Student: The target is a desulfoferrodoxin family protein from Eubacteriales.

Target sequence: MLHTQFYVCPVCGNVIYAAGEGAFNCCGISLPPLQPEEPDEAHFMHLELVDGERYVRIAHPMTKSHYISFFACVTSDRVILTKLYPEQNPEVCLPMRGHGWIYAYCNQHGLFRVHV

Starting nanobody: QVQLQESGGGLVQAGESLRLSCAASGGTSKLQVMGWFRQAPGKEREFVASIIIVVDLPYAMDFVKGRFTISRDNSKNTLYLQMNSLKPEDTAVYYCAAGRHYLITTDEESFAYWGQGTQVTVSS

Modelled complex:
Amino acid sequence: MLHTQFYVCPVCGNVIYAAGEGAFNCCGISLPPLQPEEPDEAHFMHLELVDGERYVRIAHPMTKSHYISFFACVTSDRVILTKLYPEQNPEVCLPMRGHGWIYAYCNQHGLFRVHV
Amino acid sequence: QVQLQESGGGLVQAGESLRLSCAASGGTSKLQVMGWFRQAPGKEREFVASIIIVVDLPYAMDFVKGRFTISRDNSKNTLYLQMNSLKPEDTAVYYCAAGRHYLITTDEESFAYWGQGTQVTVSS
Repeated sequence: MLHTQFYVCPVCGNVIYAAGEGAFNCCGISLPPLQPEEPDEAHFMHLELVDGERYVRIAHPMTKSHYISFFACVTSDRVILTKLYPEQNPEVCLPMRGHGWIYAYCNQHGLFRVHV
Repeated sequence: QVQLQESGGGLVQAGESLRLSCAASGGTSKLQVMGWFRQAPGKEREFVASIIIVVDLPYAMDFVKGRFTISRDNSKNTLYLQMNSLKPEDTAVYYCAAGRHYLITTDEESFAYWGQGTQVTVSS
């Protein structure tokens, strides 16, 4: 698997990912890497196969103050990130082949991942 | 369960200073933000200031900028609000609040944990 780290700016909401360790700044702030966790009940990822792609959904608010900010998948050679915004459905279809990690970031509760 | 306890409120004259404290206990390791809100009689509760813990980033509303300073003692899990040059319009109940959100926001719905409040009264 690619050694991928994610960073979020608490000022502007910008998202940075890197295929390795590094030092990153946004809005004058040195960003720490996000630490992924296993989903709790509120962030459980519902997965199904739809036309050869992985459909991911979380039963989660999508308000301005509380939303799923991005989904990503990481395989041996790819990172695919889909940015979401308030008022969208908390879902994505990821063109993910083979095994890897699926990530979801909640702006209030942090980064979650599951292995597939 | 996170618990927040404010202290340091009281009666002061306009122009004086006051320091509020908020002690956090119980499962505080996942907190990302601590802050202060206030509610004057007959008004809605409003955001005053917050600090994002892991990056030590303070943010305060313009109406208190330069007069109030938010800070935190990491070794004691204690949040402070230093209030200088107090005005009668600063009279309110001051609430400590905390959350797990990693974002600058003034929205009280983002803060999951609340203290019971401490009264600050500024006489002219």

The structures and binding outcomes here are all predictions, with no laboratory measurement to back them.

The first step makes H101A and L103N in the nanobody's CDR3, numbering sequentially along each chain. What happens?

Tutor: Predicted binding is much stronger, and this becomes the parent, the design to beat. H101 lay against the target's Q108, whereas alanine only grazes N107 and Q108. L103 rested on the target's P10, while asparagine hydrogen-bonds to N107. The binder's Y102 also gains a hydrogen bond to the backbone of the target's V8. Less bulk and a well-placed amide may seat the loop better, though neither substitution can take the credit alone.

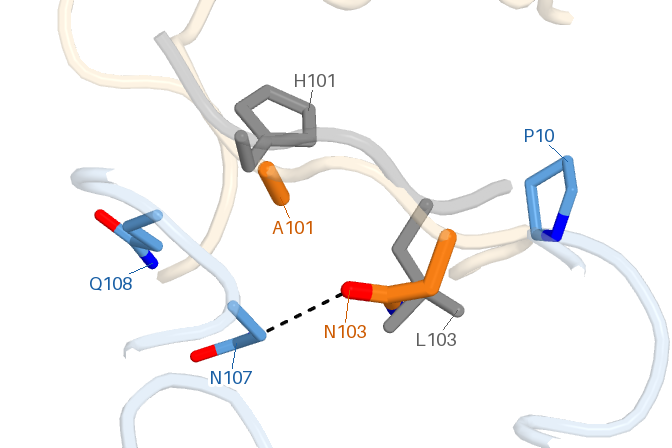
H101A and L103N are shown with the target's P10, N107 and Q108, with old side chains gray, new ones orange and target residues blue. Only one of the repeated predictions is pictured each time, with dashes for its possible hydrogen bonds; a bond that most other predictions lack is treated as absent in the text.

Student: What about I52A in CDR2, with N103S?

Tutor: That is a large predicted loss. I52 leans on the target's P10, but alanine makes no lasting contact. Serine drops the hydrogen bond to the target's N107 and merely brushes P10, and the binder's V54 comes away from the target's P32. Both replacements are probably too short.

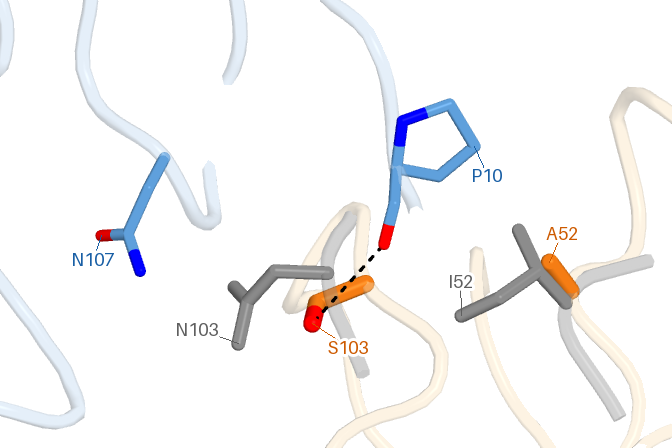
I52A and N103S appear beside the target's P10 and N107.

Student: And I52L together with Y102T in CDR3?

Tutor: The variant is a far poorer predicted binder, with no reliable placement on the target, so its contacts are unknown. In the parent, Y102 lies against the target's V8 and P10 and hydrogen-bonds to the backbones of V8 and N107. Threonine probably cannot replace that ring, and leucine's different branching may also fit P10 less well than I52 does.

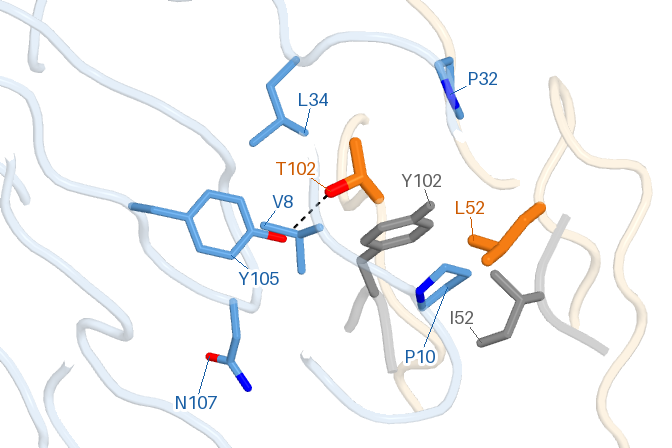
I52L and Y102T are drawn with target residues including V8, P10 and N107.

Student: Next come A101Q and Y102V, neighbors in CDR3.

Tutor: Predicted binding is much weaker, and the complex is again uncertain. Valine keeps some hydrophobic character but lacks the reach and hydroxyl of Y102, which serve the target's V8 and P10. Glutamine adds bulk where A101 just skims the target's N107 and Q108. Either could be responsible.

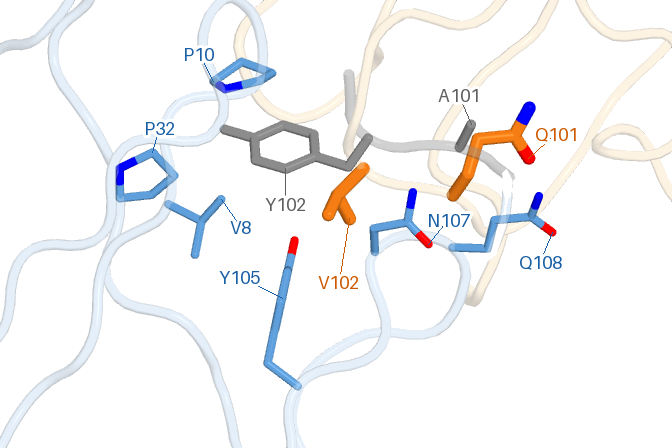
A101Q and Y102V are seen near the target's V8, P10, N107 and Q108.

Student: How does A101N fare with N103L?

Tutor: It gives a large predicted loss. N101 makes more contact than alanine, hydrogen-bonding to the backbone of the target's S65 and resting on Q108. But leucine returns position 103 to the target's P10 and gives up the bond to N107. An amide at 101 apparently cannot stand in for one at 103.

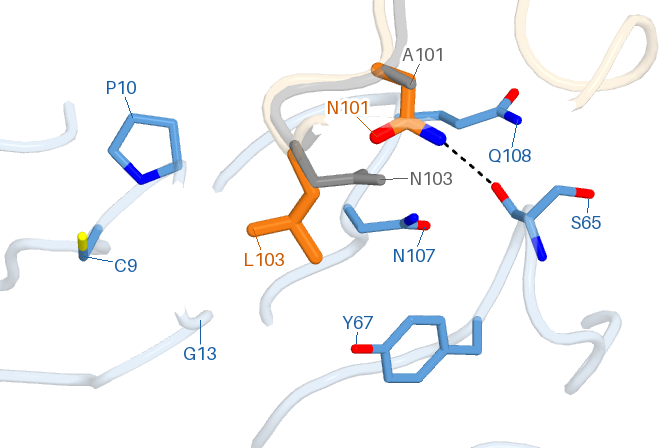
A101N and N103L are pictured with target residues including P10, S65, N107 and Q108.

Student: What do I52K and V55S do in CDR2?

Tutor: They make a much poorer predicted binder, with no dependable binding position. The parent's I52 covers the target's P10, and V55 fits against I29 and P32. Those side chains are nonpolar, so a charged lysine and a small polar serine are likely to be unsuitable partners.

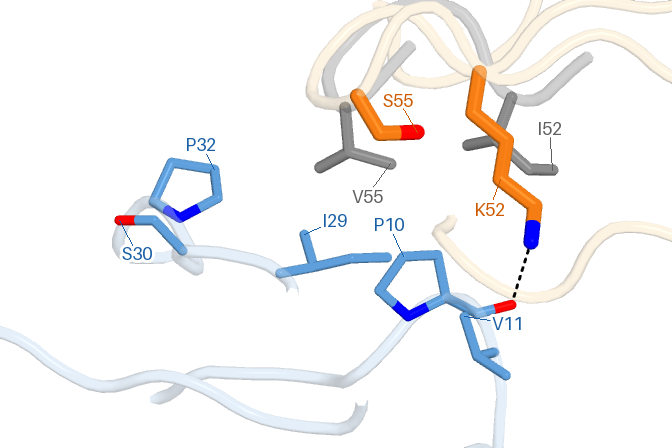
I52K and V55S are shown near the target's P10, I29 and P32.

Student: Suppose N103L is paired with S110N, also in CDR3.

Tutor: Predicted binding is weaker. S110 only grazes the target's S65 and Q108, while N110 hydrogen-bonds to Q108, and the binder's R100 now meets the target's H109 and bonds to its backbone. However, L103 loses the hydrogen bond to N107, hardly reaching it or P10, and the binder's I104 leaves the target's V11. The additions seem not to repay those losses.

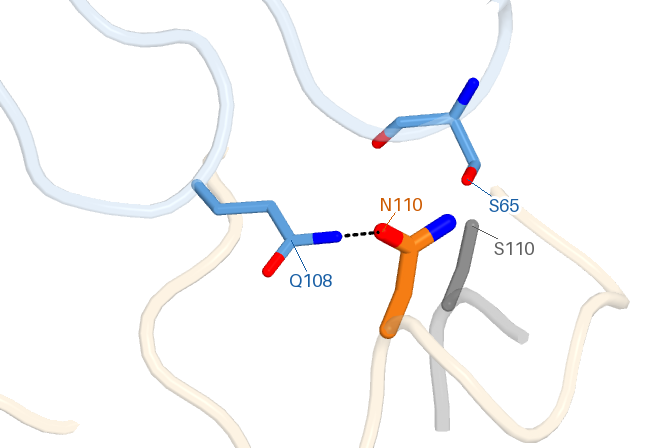
S110N is drawn beside the target's S65 and Q108.

Student: And Y102N with E109Q, both in CDR3?

Tutor: This is a predicted loss. N102 keeps the backbone-to-backbone hydrogen bond with the target's N107 but none of tyrosine's contacts with V8 and P10. Q109 gives up glutamate's hydrogen bond to the target's S65, only brushing S65 and Q108, and the binder's N103 loses its bond to N107. The binder's R100 gains a salt bridge to the target's E37 and contact with H109, including a backbone hydrogen bond, apparently without compensating.

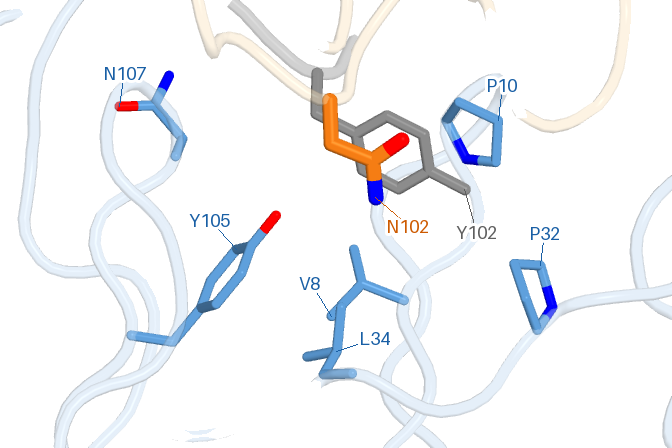
Y102N appears among target residues including V8, P10 and N107.

Student: What follows from Y102D and I104L in CDR3?

Tutor: Predicted binding is far weaker, and the nanobody cannot be placed with confidence. Aspartate would bring a charge to the nonpolar V8 and P10 of the target, where tyrosine's ring lies. I104 touches the target's V11 and shares a backbone hydrogen bond with P10. Leucine might disturb that, but its effect cannot be separated.

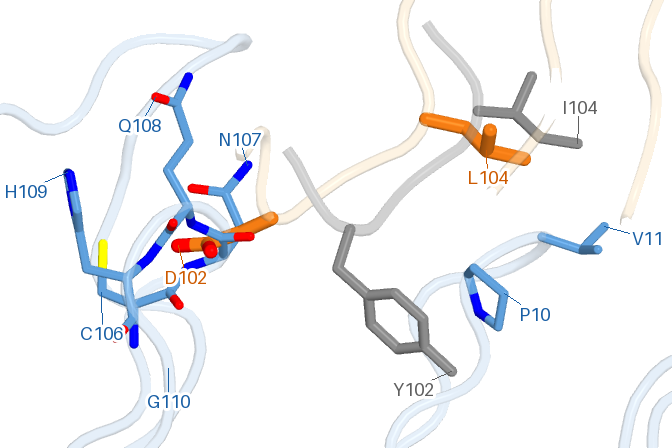
Y102D and I104L, overlaid on the parent's pose, are shown with target residues including P10, V11 and N107.

Student: The next step combines L57F in CDR2 with I104V in CDR3.

Tutor: The result is a better predicted binder and becomes the parent. L57 touched the target's I29, and phenylalanine spans both I29 and V11. V104 preserves isoleucine's contact with V11 and its backbone bond to P10. The broader ring plausibly covers this hydrophobic patch more fully, perhaps helped by the smaller valine, though neither substitution is tested alone.

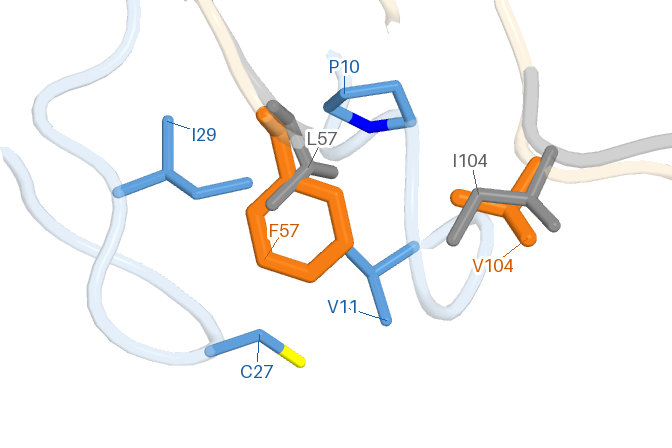
L57F and I104V are drawn with the target's P10, V11, C27 and I29.

Student: From that parent, what about A101Y and N103H?

Tutor: They bring a large predicted loss. Y101 reaches past alanine's faint contacts to lie against the target's S65 and N107. H103 rests on P10 and hydrogen-bonds to the backbone of V11, but no longer to N107. The particular bond asparagine makes may matter more than the added contact.

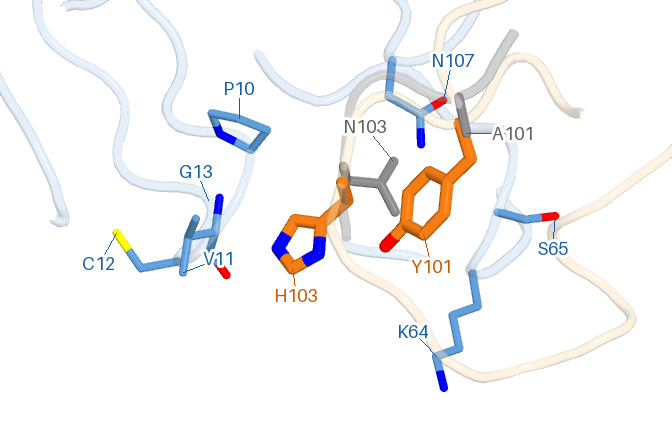
A101Y and N103H are seen with target residues including P10, V11, S65 and N107.

Student: And V54I in CDR2 with D107F in CDR3?

Tutor: Predicted binding is much weaker, with no trustworthy arrangement of the complex. V54 sits against the target's P32, where isoleucine could be too large. The binder's D107 has no steady contact with the target, so phenylalanine might act through the loop's shape. The contacts do not settle the cause.

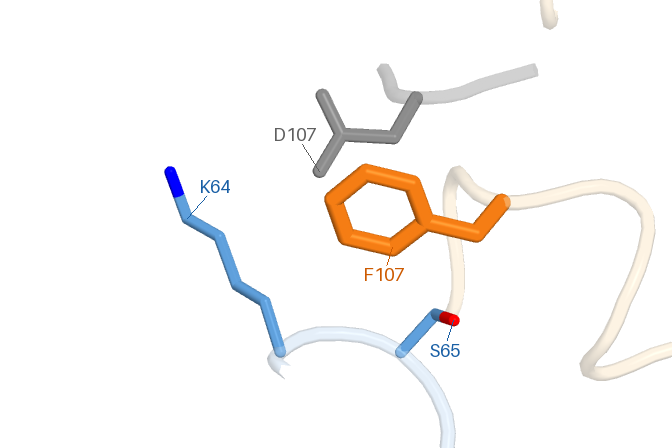
The binder's D107F is shown near the target's K64 and S65.

Student: How about A101D and N103T?

Tutor: This variant is a far poorer predicted binder, and where it would sit is unclear. Aspartate puts a charge where alanine lightly meets the target's N107 and Q108. Threonine can form hydrogen bonds, but it is shorter than asparagine and may not reach N107.

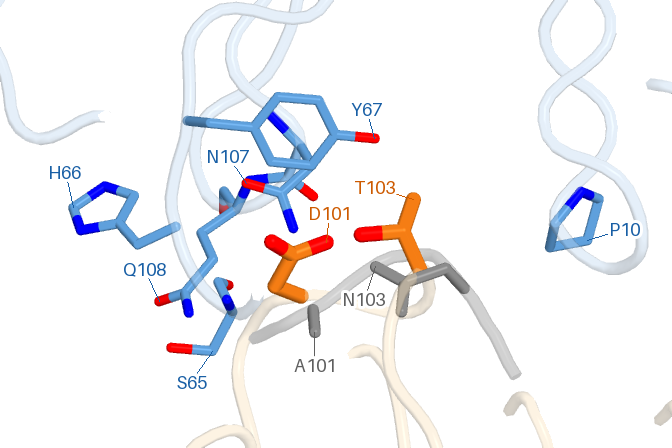
A101D and N103T, superimposed on the parent's pose, appear with target residues including S65, N107 and Q108.

Student: What happens with Q32V in CDR1 and N103I?

Tutor: There is a large predicted loss. Q32 brushes the target's N107 and Q108, while valine has no stable contact. Isoleucine's side chain cannot hydrogen-bond to N107 and scarcely meets P10. The binder's V104 gains contact with the target's P10, but I52 leaves P10 and V54 leaves P32, suggesting a disturbance that spreads to CDR2.

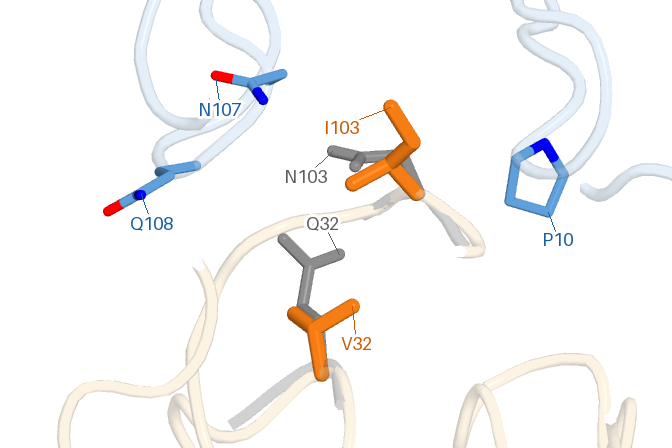
Q32V and N103I are pictured beside the target's P10, N107 and Q108.

Student: Then come V33I in CDR1 and R100F in CDR3.

Tutor: Predicted binding is stronger, and this design takes over as the parent. Neither valine nor isoleucine at 33 steadily touches the target. F100 lies against the target's Q108, as arginine did, and the binder's Q32 gains a hydrogen bond to that residue's backbone. The substitutions may help position CDR1, but that is an inference, and their shares are unknown.

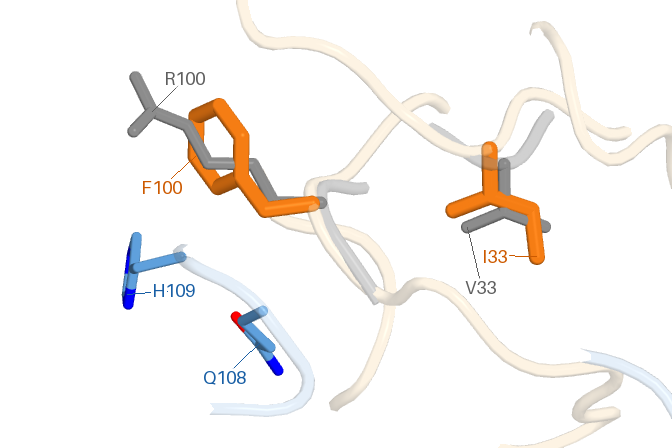
V33I and R100F are shown with the target's Q108 and H109.

Student: What does that parent make of A101Y with N103Y?

Tutor: It becomes a much poorer predicted binder. Y101 meets the target's S65 in place of alanine's light touch on N107 and Q108. Y103 covers P10 and V11 and hydrogen-bonds to the V11 backbone, and the binder's Y102 shows its intermittent bond to the V8 backbone. Yet the bond from 103 to N107 is gone, as with histidine, and the bulky rings may crowd the loop.

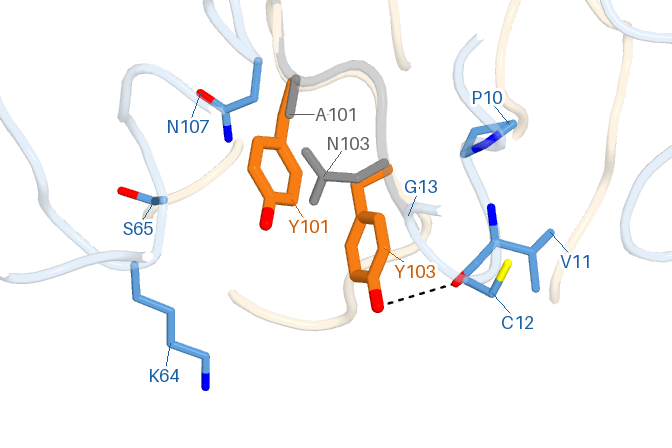
A101Y and N103Y are drawn with target residues including P10, V11, S65 and N107.

Student: And I52Y in CDR2 with F100E in CDR3?

Tutor: Predicted binding is far weaker, and no convincing complex emerges. Tyrosine may be too large for the spot where I52 meets the target's P10. Glutamate replaces the ring lying on Q108 with a negative charge, which may suit it less well.

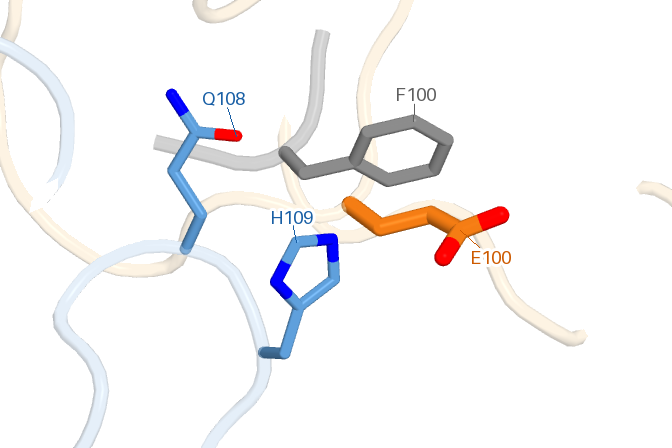
F100E appears beside the target's Q108 and H109.

Student: Which design is best overall?

Tutor: The one carrying V33I, L57F, R100F, H101A, L103N and I104V. It is a much better predicted binder than the start, with a confidently modelled interface.

Final nanobody: QVQLQESGGGLVQAGESLRLSCAASGGTSKLQIMGWFRQAPGKEREFVASIIIVVDFPYAMDFVKGRFTISRDNSKNTLYLQMNSLKPEDTAVYYCAAGFAYNVTTDEESFAYWGQGTQVTVSS

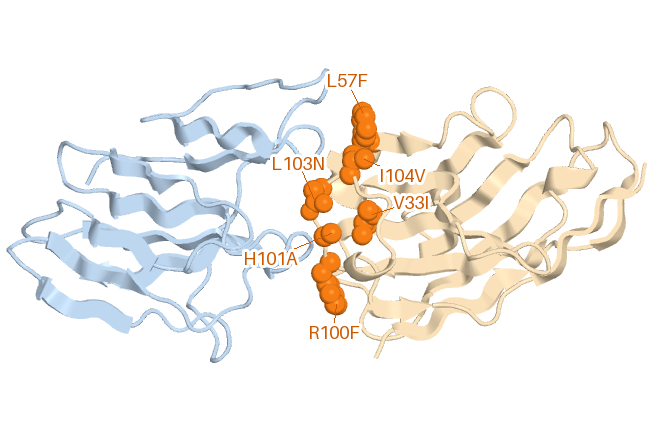
The whole final complex shows the target in pale blue, the binder in pale orange and the side chains that differ from the start as orange spheres.

Student: So what does this target want from a binder?

Tutor: The predictions favor nonpolar cover for the target's V8, P10, V11, I29 and P32. The binder supplies it with I52, V54, V55 and F57 in CDR2, the ring of Y102, and V104. The backbones at 102 and 104 also hydrogen-bond to those of the target's N107 and P10.

Beside that patch, they favor specific polar partners: the binder's N103 for the target's N107, Q32 for the Q108 backbone, E109 for S65, and K30 for a salt bridge with E37. The binder's F100 rests on Q108, with a small alanine next to it at 101.

They argue against replacing I52, Y102 or N103, and against adding bulk or charge at 101, although the substitutions always come in pairs, so individual blame is uncertain. Above all, they do not favor extra contacts bought by giving up the hydrogen bond between the binder's N103 and the target's N107.